The target is the serine/threonine-protein kinase RsbW from Actinomycetes.

Target sequence: MSQIAGEPGSKDFVEVRLPAAGAYLSVLRTATAGLAARLDFTLDEIEDLRIAVDEACAILLQQAVPGSVLSCVFRLVGDSLWVTVSAPTTDGRAPERDTFAWTVLSALAGEVDSTVAEDKAVSISLHKKRGAGPGLS

Starting minibinder sequence: SLELKLISSLVDLKKKVDRELLAQYPIITKQDVRDVVDENYDEFLSIVKTYAPGMSEAEIEQLKEDFINFIAEIFEELQEEALKQEQ

Computed backbone of the complex, before any changes:
Amino acid sequence: MSQIAGEPGSKDFVEVRLPAAGAYLSVLRTATAGLAARLDFTLDEIEDLRIAVDEACAILLQQAVPGSVLSCVFRLVGDSLWVTVSAPTTDGRAPERDTFAWTVLSALAGEVDSTVAEDKAVSISLHKKRGAGPGLS
Amino acid sequence: SLELKLISSLVDLKKKVDRELLAQYPIITKQDVRDVVDENYDEFLSIVKTYAPGMSEAEIEQLKEDFINFIAEIFEELQEEALKQEQ
Repeated sequence: MSQIAGEPGSKDFVEVRLPAAGAYLSVLRTATAGLAARLDFTLDEIEDLRIAVDEACAILLQQAVPGSVLSCVFRLVGDSLWVTVSAPTTDGRAPERDTFAWTVLSALAGEVDSTVAEDKAVSISLHKKRGAGPGLS
Repeated sequence: SLELKLISSLVDLKKKVDRELLAQYPIITKQDVRDVVDENYDEFLSIVKTYAPGMSEAEIEQLKEDFINFIAEIFEELQEEALKQEQ
């Protein structure tokens, strides 16, 4: 049978679905930290990625359909953790890229991008590569 | 770029501010965030002078407010979860 884009390994793919509300974001923080630790990210890299995921979720929650589901897919690919956060939105508008929030995402994570589906679901995708983090001099 | 270095350095300062907030307060308000950022203002200003030396005093003040809001927003989101603990 076909595999999902990004080819999930048998143990290298996790999806978390939760209500689109701030009260549930702590689950994603735990999942992010656990999966990054499994890839042997440093504590600084884990914290940077967690901050980026928090910010991506905060952005999506601003436009998410009330009462809907926020979905977060984690993919472990080589030495990188790829994260895609998605939510259905009322207006289907891409997040503004000239904001403080987007600047933080871009500083903390690699290849930050967004997509808008025909059904108005908005996704933010980002990744972090192990061993490229700051803090070593 | 200098902008990315500015933001990365401010995120590092956020991590320090977060640790200080969590050590001192069971529930973190925006005023608490402001107070701790003010206690670390010399470091904040040093980062700005290093990576954005041409920034006016008005621009620095706006950046400080953006930084405070950035920190406070995350605690507000997290405390929705923590409010079940009533702390």

All structures and binding outcomes described here are computer predictions, and none has been measured.

## K15T and F70H

The binder's Lys15, in helix 1, lies against the target's Glu47 and Ile51 and forms a salt bridge with Asp48. Its Phe70, in helix 3, contacts the target's Glu55, Phe100 and Val104. With threonine and histidine in their places, predicted affinity decreases sharply. No reliable binding mode emerges, and either the lost charge or the more polar ring could be responsible.

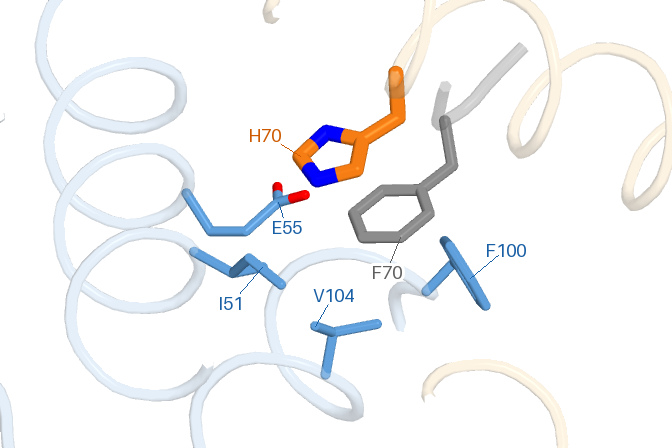
F70H near target Glu55, Phe100 and Val104, with the old side chain gray, the new one orange and target residues blue. These views use one predicted model apiece and draw its polar contacts as dashes; the description keeps to bonds found in a majority of the models.

## V11L and E80L

Leucine replaces both Val11, which meets the target's Leu108 from helix 1, and Glu80, a helix 3 residue with no lasting target contact. The pair is expected to hurt badly. The binder's placement becomes uncertain, perhaps through crowding at position 11, although the two effects cannot be separated.

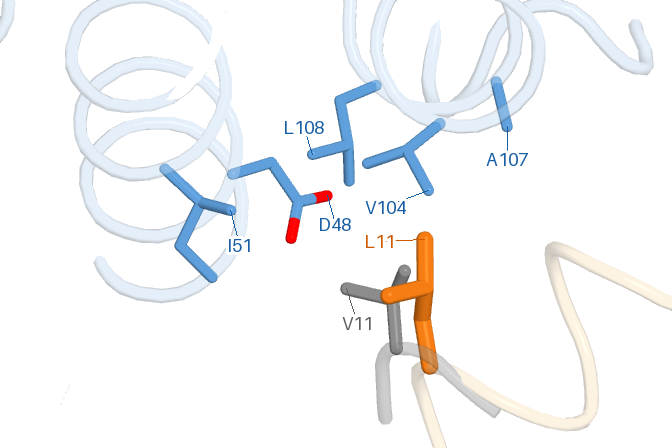
V11L among target Ile51, Val104 and Leu108.

## E81K

This substitution reverses the charge of Glu81, which rests on the target's Ala23 from late in helix 3. Predicted affinity falls steeply. The complex is no longer well defined, a result that contact with an alanine does little to explain.

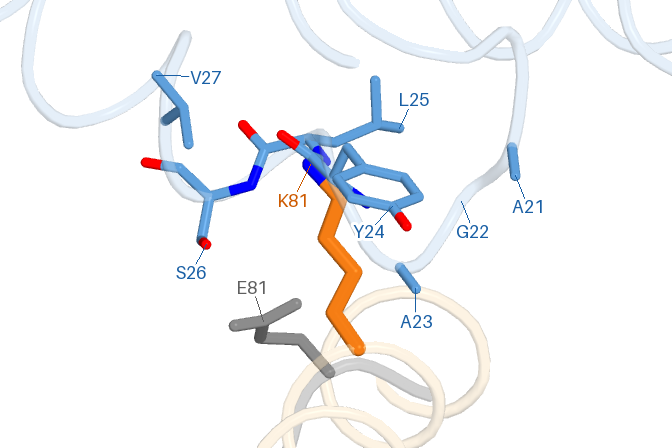
E81K overlaid on the earlier pose, near target Gly22, Ala23 and Ser26.

## I7Q

Ile7 in helix 1, nestled against the target's Phe100, Thr103, Val104 and Ala107, becomes glutamine. A large decrease in predicted affinity follows. The mutant finds no convincing position, probably because an amide is costly to bury against this mostly nonpolar patch.

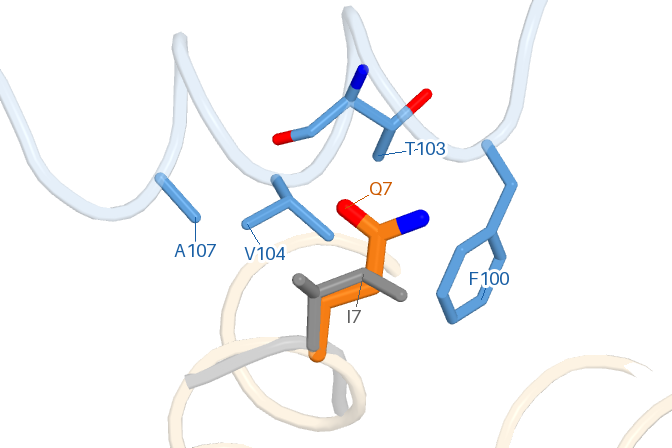
I7Q overlaid on the earlier pose, with target Phe100, Thr103, Val104 and Ala107.

## E81R

Arginine takes the place of the binder's Glu81, beside the target's Ala23. This is expected to hurt severely. As with lysine, the binding mode is unresolved, suggesting that positive charge or a longer side chain is poorly tolerated here.

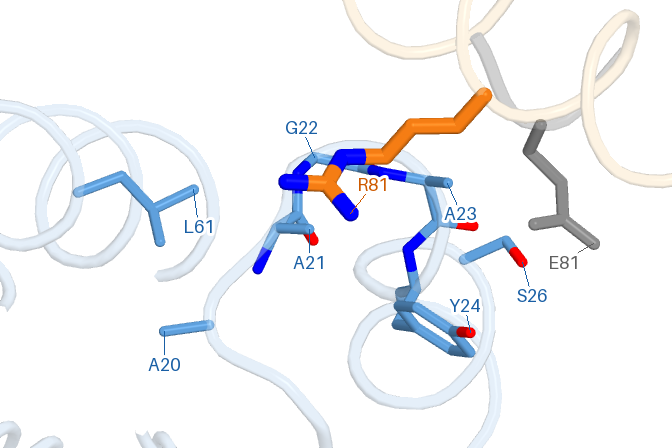
E81R overlaid on the earlier pose, near target Ala23, Tyr24 and Leu61.

## F70V

The binder's Phe70 is shortened to valine, removing the ring that touches the target's Glu55, Phe100 and Val104. Predicted affinity drops greatly, and no dependable complex is modelled. Valine is hydrophobic, but it may reach too little of this surface, and its branching near the backbone suits helices poorly.

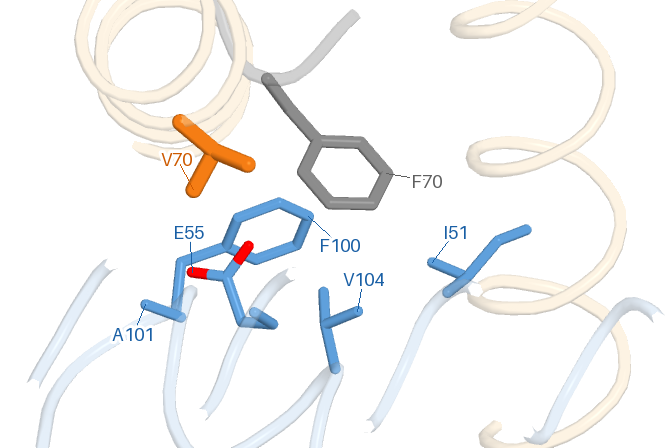
F70V facing target Glu55, Phe100 and Val104.

## S8L

Ser8 in helix 1, which only grazes the target's Ala107, becomes leucine. Predicted affinity increases, and this mutant replaces the starting sequence as the working design. Leu8 lies against the target's Ala107 and Pro134, plausibly extending the buried nonpolar surface. Elsewhere, the binder's Leu10 gains contact with target Phe100, and its Asp12 no longer sits close to the like-charged target Asp48.

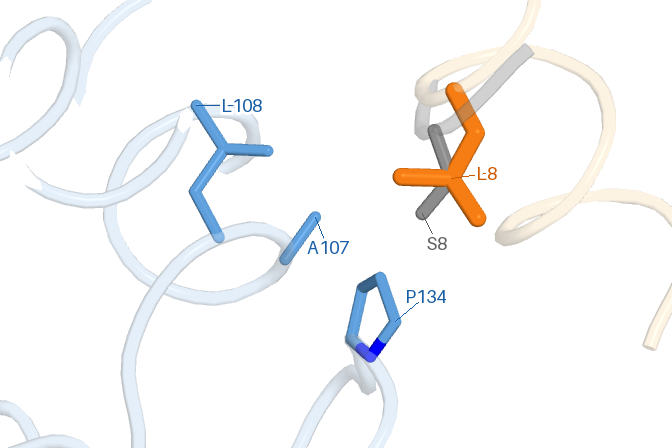
S8L beside target Ala107, Leu108 and Pro134.

## L63F

Phenylalanine replaces Leu63, a helix 3 residue touching the target's Phe100. The substitution is expected to hurt. The new ring still meets Phe100, so the contacts leave the loss unexplained.

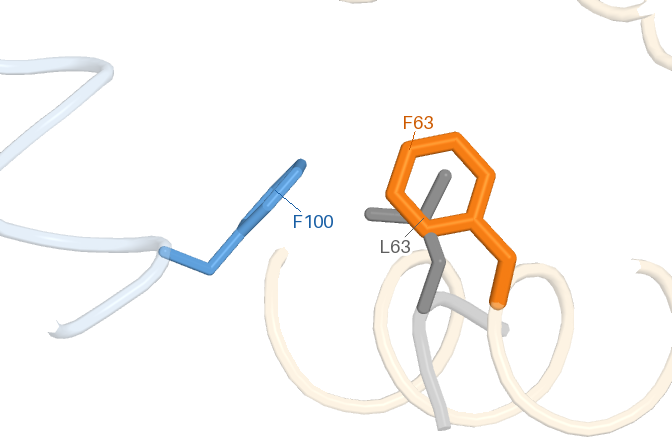
L63F next to target Phe100.

## K15F

In the working design, Lys15 touches the target's Ile51 and forms salt bridges with its Glu47 and Asp48. Changing it to phenylalanine greatly decreases predicted affinity. The binder cannot be placed reliably, most likely because an uncharged ring offers the acidic patch no countercharge.

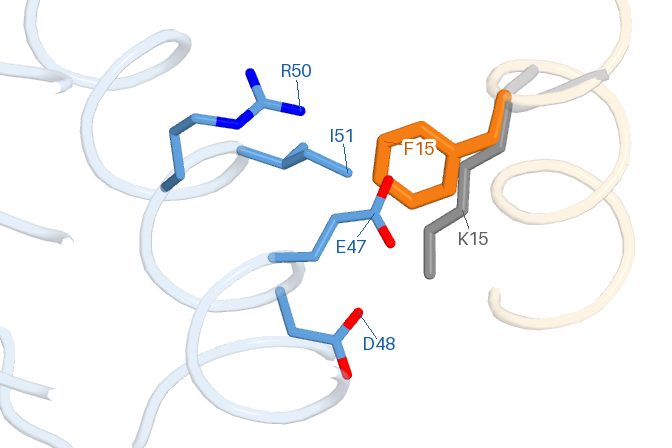
K15F overlaid on the earlier pose, with target Glu47, Asp48 and Ile51.

## L10Y

Leu10 in helix 1, now leaning on the target's Phe100, is exchanged for tyrosine. Predicted affinity falls far below that of the working design. No clear binding mode remains, possibly because the larger, hydroxyl-bearing ring does not fit.

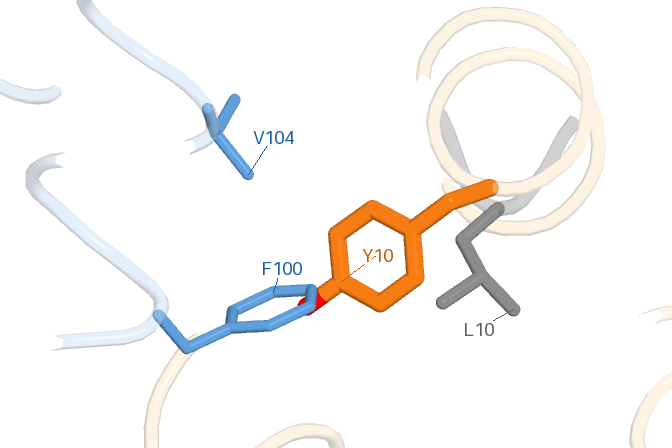
L10Y overlaid on the earlier pose, near target Phe100 and Val104.

## I7A

Alanine replaces the binder's Ile7, which in the working design covers the target's Thr103, Val104 and Ala107. Predicted affinity decreases. Ala7 only brushes those residues. Taken with I7Q, this suggests that the position needs both bulk and nonpolar character.

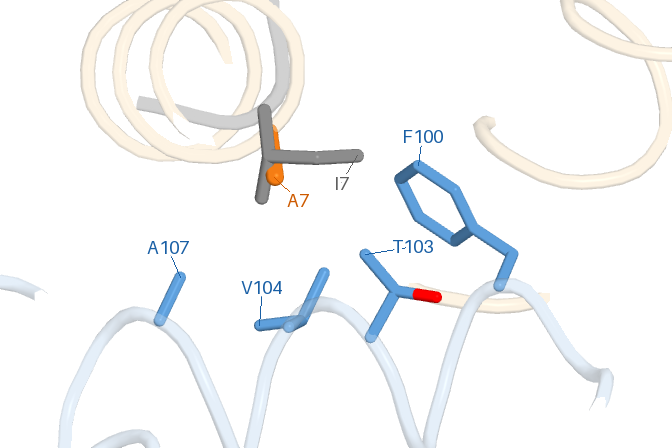
I7A opposite target Thr103, Val104 and Ala107.

## E81L

The binder's Glu81, in contact with the target's Ala23, becomes leucine. This is expected to hurt, although Leu81 keeps the contact. Since lysine and arginine also fare poorly, the negative charge itself may matter, but no salt bridge accounts for it.

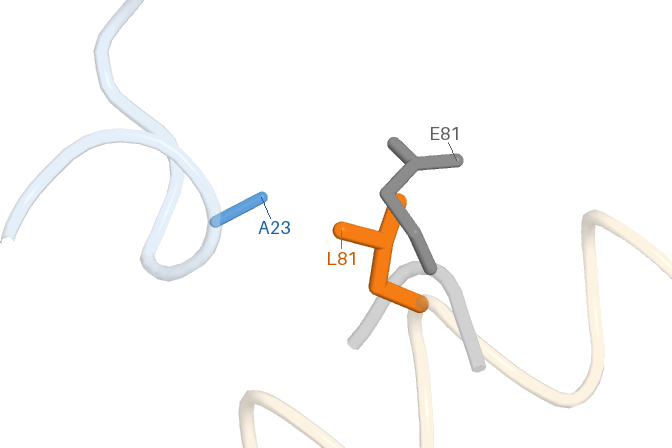
E81L beside target Ala23.

## F70L and L78E

In helix 3, leucine replaces Phe70, which contacts the target's Glu55, Phe100 and Val104, and glutamate replaces Leu78, which skims the target's Gly22, Leu25 and Arg29. Together they are expected to help, and both enter the working design. Leu70 keeps the ring's partners and adds target Ala101, while Glu78 forms a salt bridge with Arg29. The gain could come from closer fit, charge pairing or both.

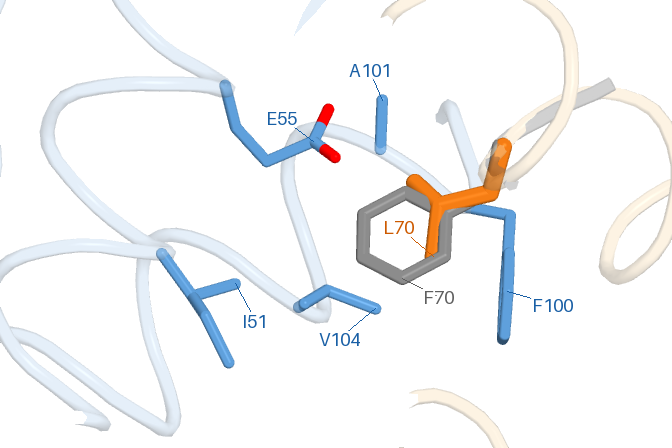
F70L among target Glu55, Phe100, Ala101 and Val104.

## E77L

Leucine is substituted for Glu77 in helix 3, which makes only glancing contact with the target's Gly22, Ala23, Ala58, Leu61 and Gln62. Predicted affinity rises, and the substitution is carried forward. Leu77 settles on Ala58, whose methyl group probably suits a hydrocarbon better than a carboxylate. Elsewhere in the binder, Leu8 regains contact with target Ala107, Glu73 leaves Ala58, and Lys15 loses its salt bridge to target Glu47.

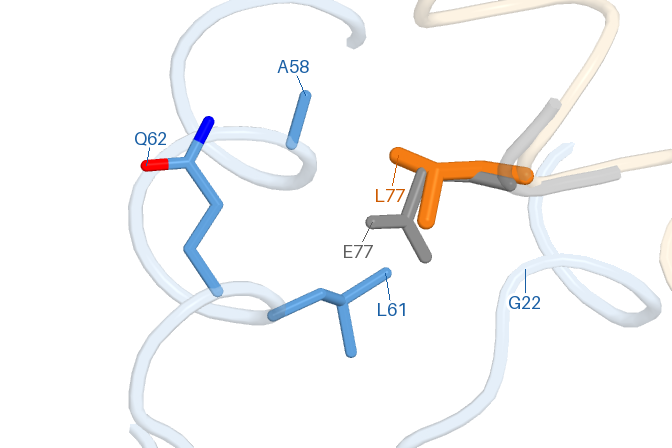
E77L near target Ala58, Leu61 and Gln62.

## V11G and K14R

In helix 1, Val11, which rests on the target's Leu108, becomes glycine, and Lys14, loosely touching the target's Ile51 and Glu55, becomes arginine. Predicted affinity decreases sharply. Arg14 meets Ile51 and pairs with Glu55, but Gly11 loses Leu108, and the binder's Asp12 again approaches target Asp48. Glycine's missing side chain and weak helix preference may outweigh the new salt bridge, though neither substitution is tested alone.

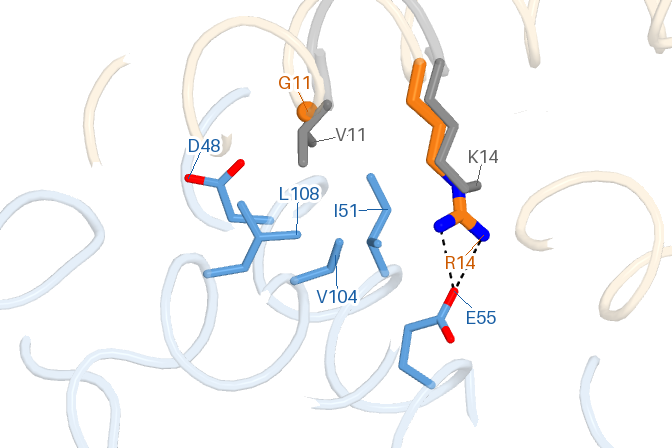
V11G and K14R with target Ile51, Glu55 and Leu108.

## F67Y and L70P

This mutant puts tyrosine at Phe67, a helix 3 residue at the fringe of the target's Phe100, and proline at Leu70, which contacts the target's Glu55, Phe100, Ala101 and Val104. The combination is expected to hurt greatly. No trustworthy complex results. Proline is the likelier cause because it interrupts helical hydrogen bonding, but tyrosine may contribute.

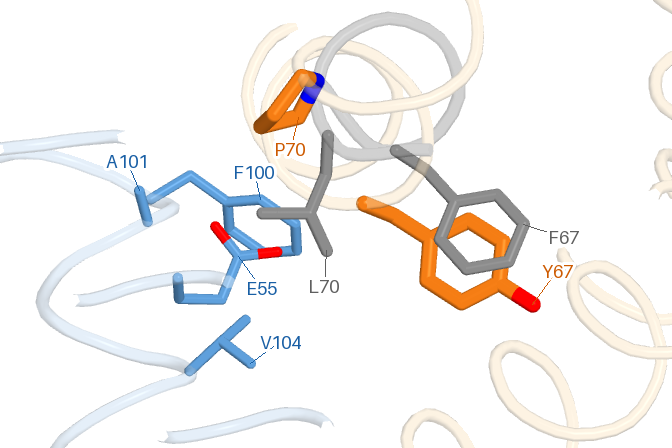
L70P and F67Y overlaid on the earlier pose, with target Glu55, Phe100 and Val104.

## L70K

Lysine replaces the binder's Leu70, between the target's Glu55 and its nonpolar Phe100, Ala101 and Val104. The loss in predicted affinity is large. Lys70 forms a salt bridge with Glu55 but gives up the other partners. The binder's Leu63 and Asp66 also leave Phe100, and its Ile7 leaves target Ala107. An ion pair apparently cannot repay the lost hydrophobic packing.

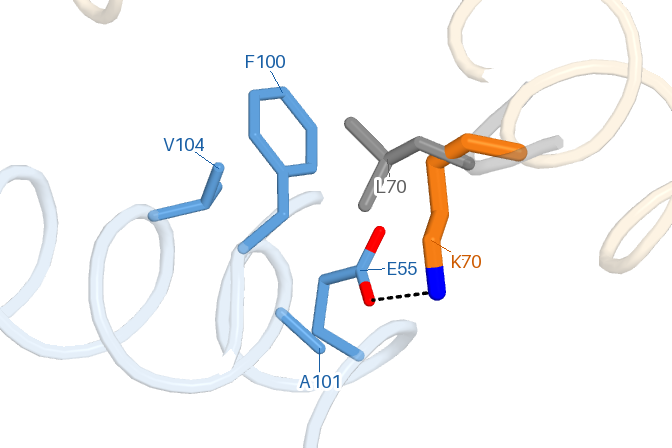
L70K with target Glu55, Phe100, Ala101 and Val104.

## E78K

The binder's Glu78, paired with the target's Arg29, is switched to lysine. Predicted affinity decreases. The salt bridge disappears, and Lys78 hardly reaches Arg29 or target Asp54, which supports a role for charge complementarity here.

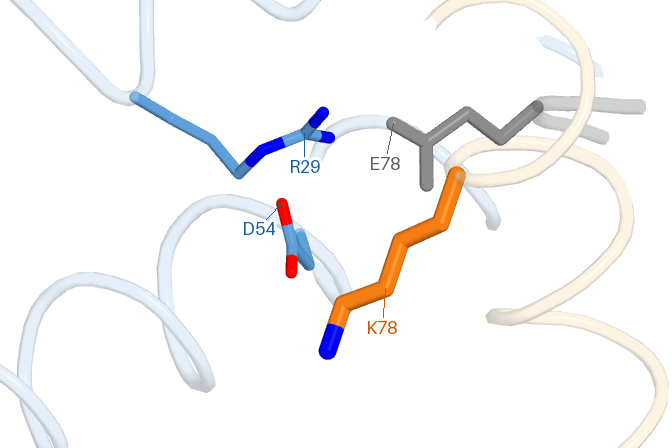
E78K near target Arg29 and Asp54, with the old binder overlaid on the new pose.

## K14H and L77F

Histidine replaces the binder's Lys14, which lightly touches the target's Ile51 and Glu55, and phenylalanine replaces its Leu77, seated on target Ala58. The pair is expected to hurt. His14 packs against Ile51, Phe77 spreads across target Ala58, Leu61 and Gln62, and binder Asp18 pairs with target Arg50, while binder Leu4 loses target Gly135. These mostly broader contacts do not explain the decline, and neither substitution can be singled out.

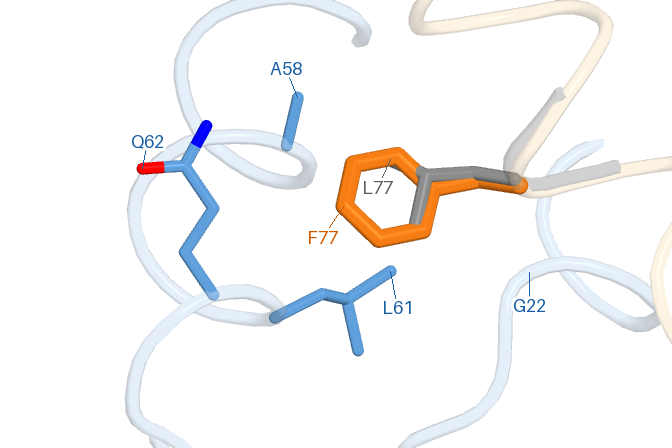
L77F near target Ala58, Leu61 and Gln62.

## The final design

The best design of the series carries S8L, F70L, E77L and L78E. Its interface is modelled with confidence, and its predicted affinity is far above that of the start.

Final sequence: SLELKLILSLVDLKKKVDRELLAQYPIITKQDVRDVVDENYDEFLSIVKTYAPGMSEAEIEQLKEDFINLIAEIFELEQEEALKQEQ

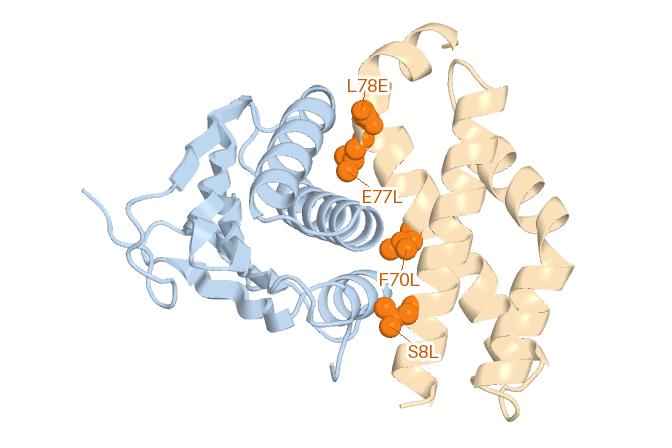
The final complex, with the target pale blue, the binder pale orange and side chains that differ from the start as orange spheres.

The predictions favor a binder that covers the target's surface from Phe100 to Leu108 with aliphatic side chains. Helix 1 supplies Leu4, Ile7, Leu8 and Val11, and helix 3 supplies Leu63 and Leu70, with Leu77 covering target Ala58 further along. Around this core they favor complementary charges: binder Lys15 against target Asp48, and binder Glu78 against target Arg29. Glutamate is also preferred at binder position 81, for reasons the contacts do not reveal.

The changes to avoid in the binder, on these predictions, are small or polar residues at positions 7 and 70, aromatic rings in place of Leu10 or Leu63, and loss of the charges at 15, 78 and 81. Glycine and proline within the contacting helices are probably unfavorable too, as is a salt bridge gained at the expense of hydrophobic packing.